The target is a DNA-binding transcriptional regulator of the GntR family, from Nocardiopsaceae, and the sequence here may be just one domain of it.

Target sequence: MAIDLDGPEFLRDQVAAILRGRISSGEYPPRRRIPPELELMDEFKVSRPTVRAALSILEAEGLIVTLRGKGRYVTGHLPPDANE

The site spans a helix carrying E59 to E61, strands carrying V65, L67, K70 and Y73, the loop residue R31, and a loop running from T75 to D81. The binder is a nanobody of 115 residues.

Starting sequence: EVQLVESGGGLVQAGESLRLSCAASGSIDIILYMGWYRQPPGKQREGVAAITIDDNTRYAESVKGRFAISKANAKNTVYLQMNSLRPEDTAVYYCKVDDLEAEYWGQGTQVTVSS

Predicted complex (target, then binder):
């Protein structure tokens, strides 16, 4: 999925959607650290504030947590999303 | 080893409340989230609510506005306040804790809501 600079969606929402897809597919596995902000900035060609806003969306959704000194980690299949 | 002990289940009438507790003990790594699942009679286990280390909460749509999850970090304990109970809420309720190493499950506590 590509970022659409000319589309109606904010870049932070587009980045969040891509990362959410990676979490749900298992590309970013539970209990593991996701790539750091600088790596995500380089991949998506977006600013650090945009990456941070996208990560904040995922964190508010409970899909990742920040562990101080360790980075951001995937929570896995949180209820209700963790059920069948 | 981690142990989860659930309590607070029982038999109640529709419209009443119950509060479930789950205390985690043992060699717990950094907890990522704590949550509740339930298994209604003859159905698959389903997620009910979760609370992350960052205090973000999630609820199944069927329980929003009626159930509230909370935690007491000093006691490694998660709670589920269940208000306005309905017969459809009848199930075995399971506590789950995810830390950096693994997921852990309680043995379950029965909640039965009669009409």
């Amino acid at each position: 999925m590509a970022i659409d600079l000319d589309g109606p969606e904010f870049l932070r929402d587009q980045v969040a959607a891509i990362l959410r897809g990676r979490i749900s597919s298992g590309e970013y596995p539970p209990r593991r650290r996701i790539p750091p902000e600088l790596e995500l900035m380089d991949e998506f060609k977006v600013s650090r504030p945009t990456v941070r806003a996208a990560l904040s969306i995922l964190e508010a959704e409970g899909l990742i947590v920040t562990l101080r000194g360790k980075g951001r980690y995937v929570t896995g299949h949180l209820p209700p999303d963790a059920n069948e | 080893e981690v142990q989860l002990v659930e309590s607070g289940g029982g038999l109640v009438q529709a419209g009443e409340s119950l509060r479930l507790s789950c205390a985690a003990s043992g060699s717990i790594d950094i907890i990522l989230y704590m949550g509740w699942y339930r298994q209604p009679p003859g159905k698959q286990r389903e997620g009910v609510a979760a609370i992350t280390i960052d205090d973000n909460t999630r609820y199944a749509e069927s329980v929003k506005g009626r159930f509230a999850i909370s935690k007491a970090n000093a006691k490694n304990t998660v709670y589920l306040q269940m208000n306005s109970l309905r017969p459809e809420d009848t199930a075995v309720y399971y506590c789950k804790v995810d830390d950096l190493e693994a997921e852990y499950w309680g043995q379950g506590t029965q909640v039965t809501v009669s009409s």

Residues are numbered sequentially along each chain, not by an antibody scheme. Every structure and binding outcome here is a computed prediction, and none is a measurement. Each design edits the incumbent, meaning the best binder so far, and its edits are kept only if it does better.

## Design 1

The bottom line on L32->M/Y33->F/N56->F/A102->F is poorer predicted binding. In CDR1, M32 keeps target R31 but trades L67 for V65, while F33 stays on target L78 and P79 but leaves T75. In CDR2, F56 adds packing but gives up a hydrogen bond to the backbone of target E59. F102 in CDR3 hardly reaches the target, and framework Y37 loses its bond to the target's H77 backbone. The lost hydrogen bonds may matter, but no single edit can be blamed.

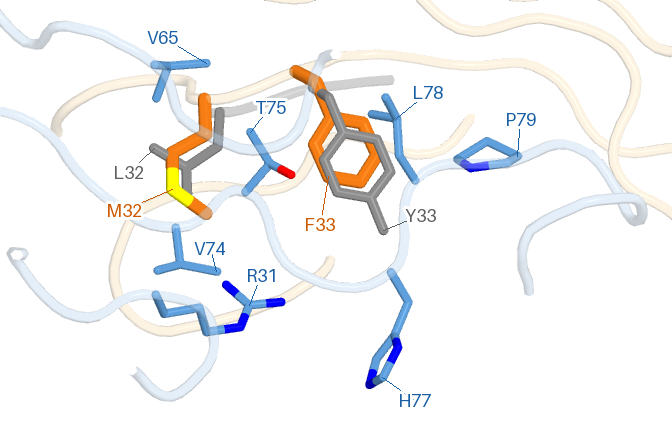
L32->M and Y33->F near target R31, V65, T75, L78 and P79, with old side chains gray, new ones orange and target residues blue. Dashes in these pictures mark polar contacts in a single prediction; the text goes by what most predictions agree on, which may be fewer bonds.

## Design 2

Against the incumbent, D99->S is predicted to leave binding about the same. In CDR3, D99 only grazes target R31, and S99 hydrogen-bonds to it through the binder's backbone. Such a bond needs no particular side chain, which may explain the indifference. The starting design remains the incumbent.

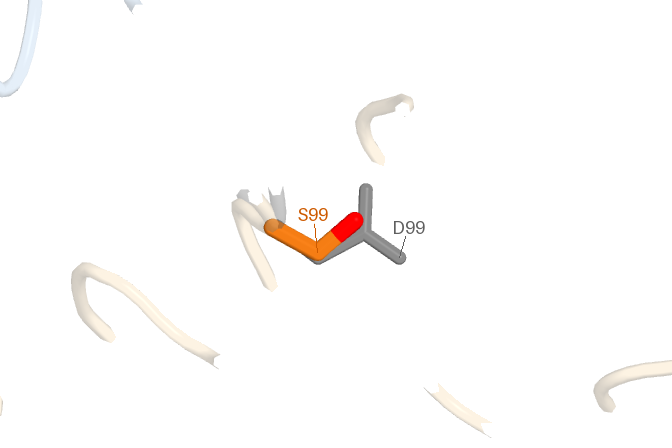
D99->S, with no target residue near enough to be drawn.

## Design 3

Y33->F on its own is predicted to disfavor complex formation. Binder Y33 lies against target T75, L78 and P79, and with phenylalanine there the binder has no reliable pose. Only a hydroxyl is removed, which suggests that this target loop prefers a ring bearing a polar group.

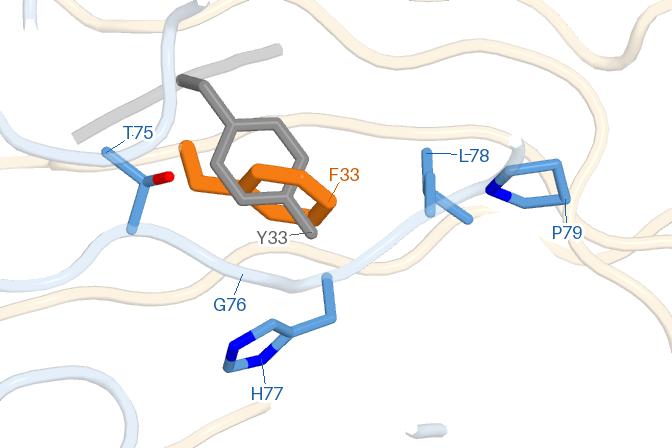
Y33->F beside the target loop from T75 to P79.

## Design 4

If D54->N is introduced, the predicted verdict for binding is improvement. In CDR2, D54 holds a negative charge close to the like charge of target E59. Asparagine keeps the packing on target E59 and V65 and the hydrogen bond to the T66 backbone, and it also packs against T66. A neutral side chain of nearly the same shape plausibly relieves the repulsion without disturbing the fit. This design becomes the incumbent.

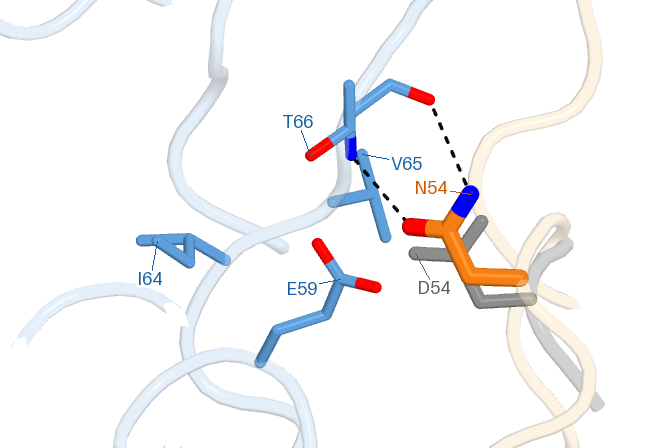
D54->N with target E59, I64, V65 and T66.

## Design 5

Next comes L100->F, and the computed verdict is a loss. Both leucine and phenylalanine at this CDR3 position pack against target L67 and Y73, so the contacts do not explain the result. A rigid ring may simply fit less well than a branched aliphatic side chain.

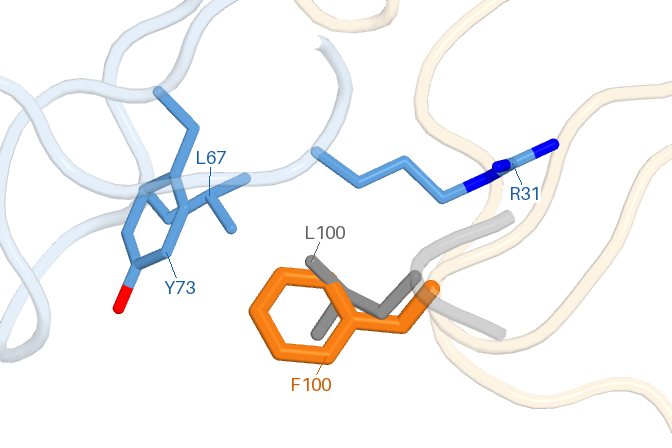
L100->F with target R31, L67 and Y73.

## Design 6

L100->Y, applied to the incumbent, is predicted to yield a much looser binder. Y100 leaves target L67 and Y73 altogether and merely brushes target R31 and R32. Together with the phenylalanine result, this suggests that the patch suits leucine's size, and that a hydroxyl makes a ring still harder to accommodate.

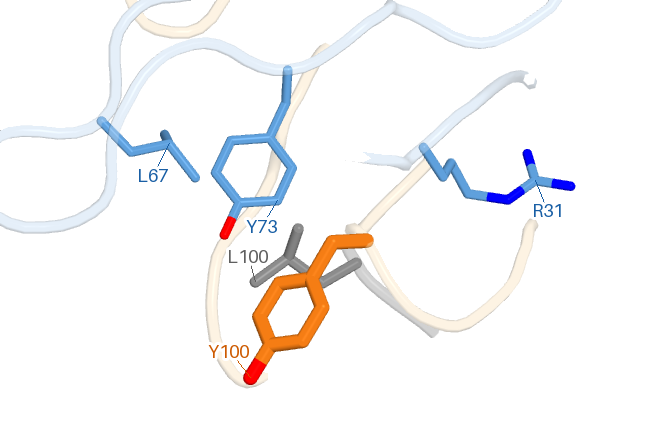
L100->Y with target R31, L67 and Y73.

## Design 7

For R58->K, the bottom line is improved predicted binding. In the incumbent, this CDR2 arginine only packs on target L78, although it paired with target D81 in the starting design. Lysine keeps L78, adds target P80 and forms a salt bridge with D81. The charge is unchanged, so the gain probably comes from how the slimmer side chain places it. The incumbent now carries N54 and K58.

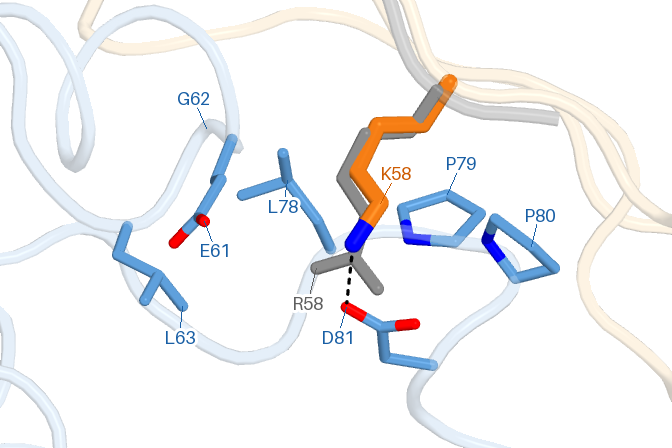
R58->K with target E61, L78, P80 and D81.

## Design 8

Compared with the incumbent, T52->I/I53->L/D98->N/E103->I is predicted to give a far poorer binder. No dependable pose emerges. Before the edits, CDR2 residues T52 and I53 rest on target V65, with I53 also on L67. In CDR3, D98 forms a salt bridge with target R31, while E103 is peripheral. Neutralizing D98 is a plausible cost, but it cannot be separated from the CDR2 edits.

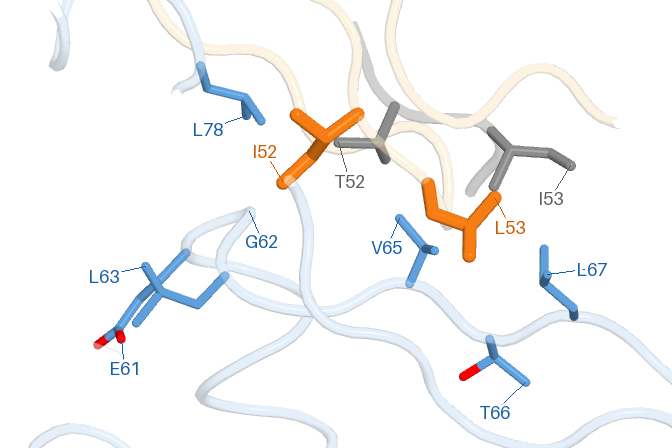
T52->I and I53->L, laid onto the earlier pose, near target G62, V65, T66 and L67.

## Design 9

L32->G/N54->H/Y59->D/D98->H is expected to strongly disfavor complex formation. The binder finds no settled position. Glycine removes the side chain that covers target R31, V65 and L67, and the histidines replace the binder's partners for target T66 and R31. Binder Y59 only skims target P80 beforehand. With so much altered, the cause stays open.

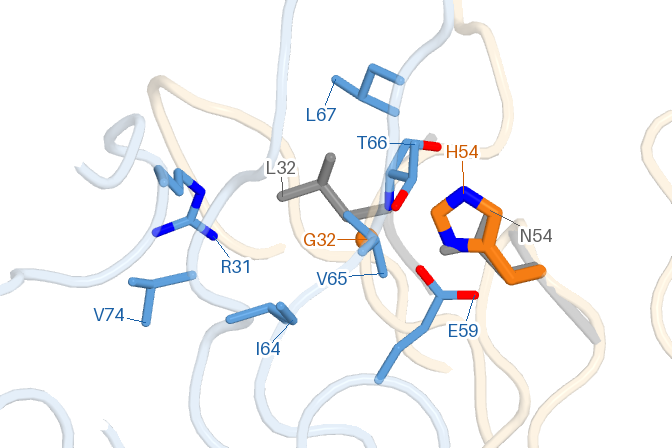
L32->G and N54->H, laid onto the earlier pose, near target R31, E59, V65, T66 and L67.

## Design 10

With Y33->L/T52->N/I53->F/D99->T, the predicted verdict is severe impairment. In the incumbent, Y33 packs on target T75, L78 and P79 and now also hydrogen-bonds to the H77 backbone, whereas L33 touches only target G76. N52 gains a bond to the target's G62 backbone, F53 retains target V65 and L67, and T99 loses the backbone bond that the incumbent's D99 makes to target R31.

Nearby, binder N54 switches from target T66 to E59, and binder N56 loses its bond to the E59 backbone. The new hydrogen bonds apparently do not make up for the lost anchors.

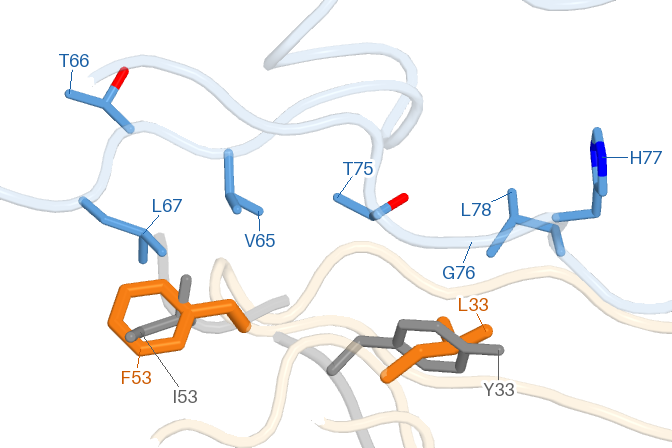
Y33->L and I53->F near target V65, L67, T75, G76 and L78.

## Design 11

For N54->H/K58->R/Y59->F/D98->N, the computed verdict is a large loss. H54 keeps the bond to the target's T66 backbone but packs only on V65. R58 exchanges target D81 for a salt bridge with E84 and a bond to the E61 backbone, while F59 stays marginal. N98 bonds to the target's T75 backbone instead of pairing with R31, and binder D99 lets go of R31 too. Reverting K58 undoes an earlier gain, and the weakened hold on R31 may add to the cost.

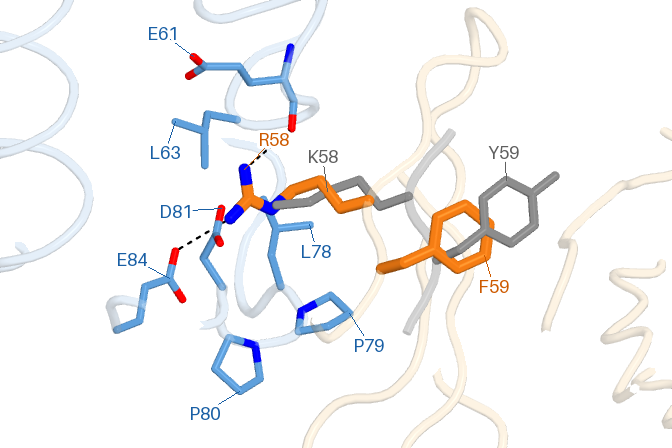
K58->R and Y59->F near target E61, L78, P80, D81 and E84.

## Design 12

Applied to the incumbent, Y33->T/N56->M/D99->Y/L100->F yields a far looser binder in the prediction. There is no trustworthy pose to inspect. T33 lacks the ring that lies on target L78 and P79, and M56 lacks the amide of N56, which bonds to the target's E59 backbone. Y99 adds bulk near target R31, and F100 is already unfavorable alone. Their separate shares are unknown.

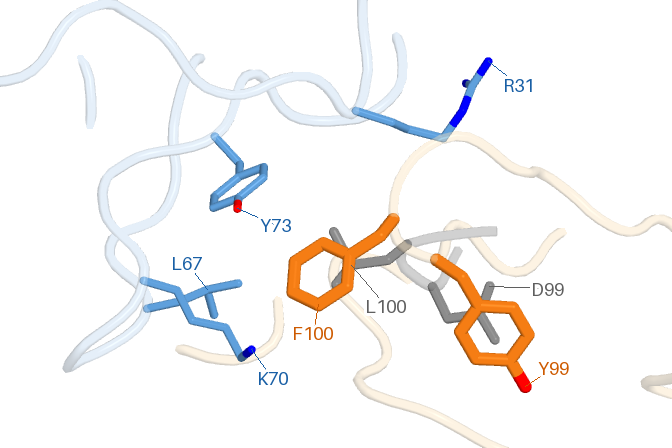
D99->Y and L100->F near target R31, L67, K70 and Y73.

## Design 13

The bottom line on Y59->F is that predicted binding is essentially unaffected. This CDR2 tyrosine barely reaches target P80, and phenylalanine makes no consistent contact. The substitution that is costly at binder position 33 seems harmless at the rim of the interface. The incumbent keeps Y59.

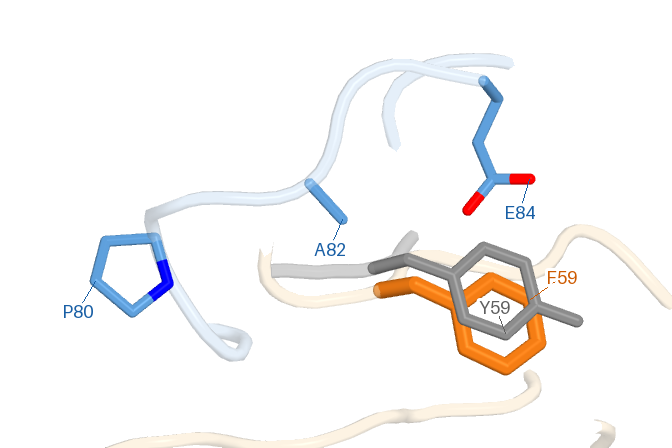
Y59->F with target P80, A82 and E84.

## Design 14

Against the incumbent, Y33->L/T52->D/K58->R/D98->Y is predicted to leave a much poorer binder. No convincing pose results. The edits remove the ring on target L78 and P79, put a charge where T52 meets hydrophobic target V65, and replace the binder's salt-bridge partners for target D81 and R31. Any of these could contribute.

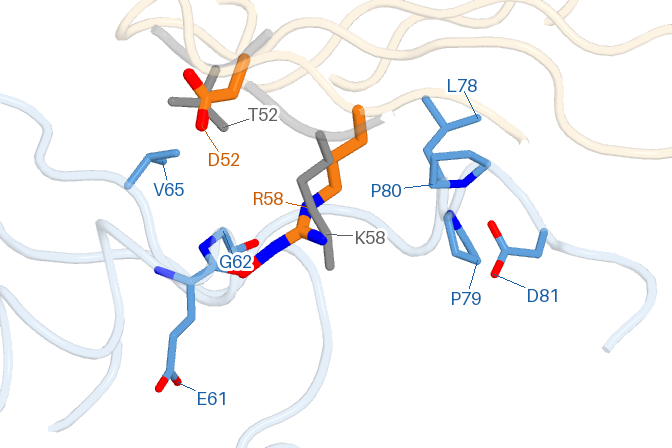
T52->D and K58->R near target E61, V65, L78 and D81.

## Design 15

I30->L/Y33->W/D55->G/D99->T likely favors complex formation, according to the prediction. W33 keeps the packing on target T75, L78 and P79, and hydrogen-bonds to the backbone of T75 in place of H77. Tryptophan, like tyrosine, pairs a ring with a hydrogen-bond donor, which fits the earlier reading of this position.

In CDR1, L30 keeps target K70 but leaves L67. CDR2 position 55 makes no lasting contact before or after, and T99 preserves the backbone bond to target R31. Elsewhere, binder L100 gains packing on R31, while binder I53 loses target L67 and binder A102 loses a backbone bond to R31. W33 is an appealing explanation, but no edit is tested alone. All four pass into the new incumbent.

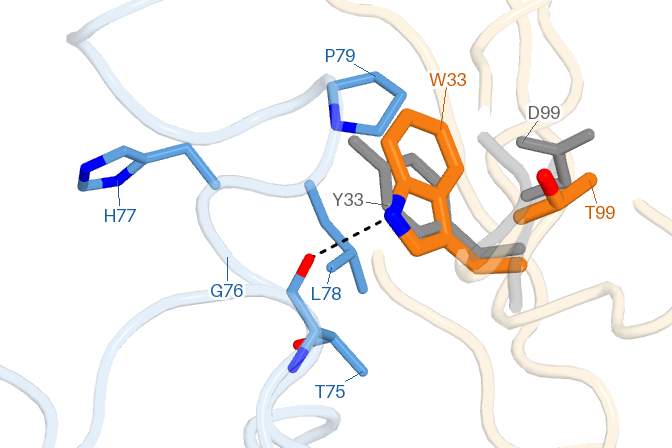
Y33->W and D99->T, with the target loop from T75 to P79.

## Design 16

If L32->F/A50->V/D98->Y/L100->R is introduced, binding is predicted to be badly impaired. F32 adds target Y73 to the contacts of L32, and V50 in CDR2 stays on target L78 and P79. Y98 packs on target R31 and T75 but forfeits the salt bridge, and binder W33 stops packing on T75. R100 keeps only target Y73, losing L67 and R31. Removing an acid and adding a base beside the target's arginine is plausibly unfavorable, though neither edit is isolated.

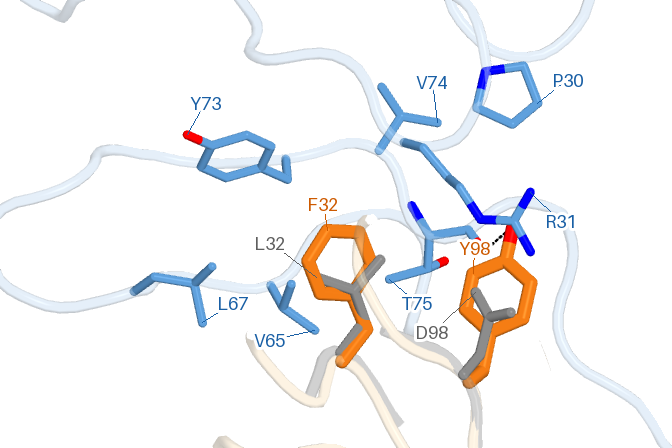
L32->F and D98->Y near target R31, V65, L67, Y73 and T75.

## Design 17

The edit E101->S returns a neutral computed verdict. Both side chains at this CDR3 position only graze target R31, and binder L100 loses its packing on R31 at no evident cost. This acid seems too peripheral to matter much, and the incumbent stands.

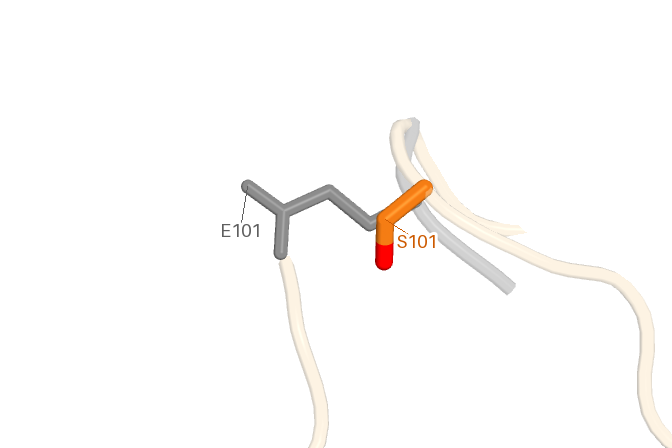
E101->S, with no target residue close enough to appear.

## Design 18

N54->Y, applied to this binder, is predicted to loosen binding greatly. Y54 retains target E59 and T66, including the bond to the T66 backbone, but leaves V65. Binder N56 loses its bond to the target's E59 backbone, and binder L32 comes off target R31. The large ring probably displaces its neighbors, so neutrality alone does not seem to be enough here.

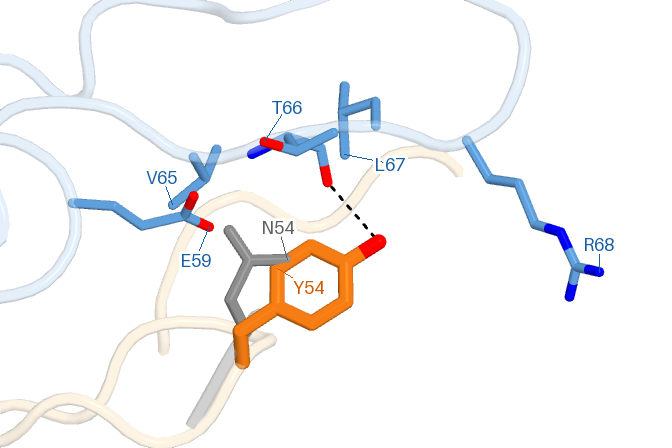
N54->Y with target E59, V65, T66, L67 and R68.

## What the target wants

The best binder overall is design 15, which carries I30->L/Y33->W/D54->N/D55->G/R58->K/D99->T. It is predicted to bind far better than the starting design, and its modelled interface is confident.

Final sequence: EVQLVESGGGLVQAGESLRLSCAASGSIDLILWMGWYRQPPGKQREGVAAITINGNTKYAESVKGRFAISKANAKNTVYLQMNSLRPEDTAVYYCKVDTLEAEYWGQGTQVTVSS

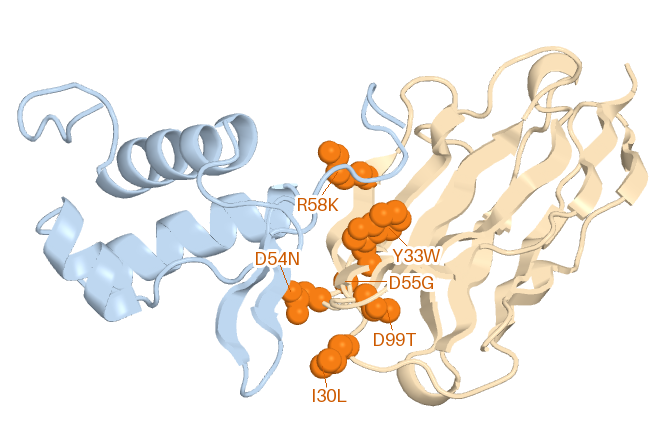
The final complex, with the target pale blue, the binder pale orange and side chains that differ from the start as orange spheres.

The predictions favor an aromatic hydrogen-bond donor, tryptophan or tyrosine, at binder position 33, lying along target T75, L78 and P79. They favor a small neutral amide at binder position 54, between target E59 and T66, and lysine at binder position 58, reaching target D81. At binder position 100, leucine suits target L67 and Y73 better than either ring tried.

The best design also keeps binder L32, T52 and I53 on target V65, binder N56 on the target's E59 backbone, and binder D98 paired with target R31. Every design that replaces D98 fares far worse, but these positions are only edited in groups, so the case for them is less certain. Binder positions 59, 99 and 101 tolerate the single edits tried.

The predictions argue against phenylalanine at binder position 33, an acid or a bulky ring at 54, arginine at 58 and aromatics at 100. They also discourage adding bulk or new contacts at the expense of existing backbone hydrogen bonds and salt bridges.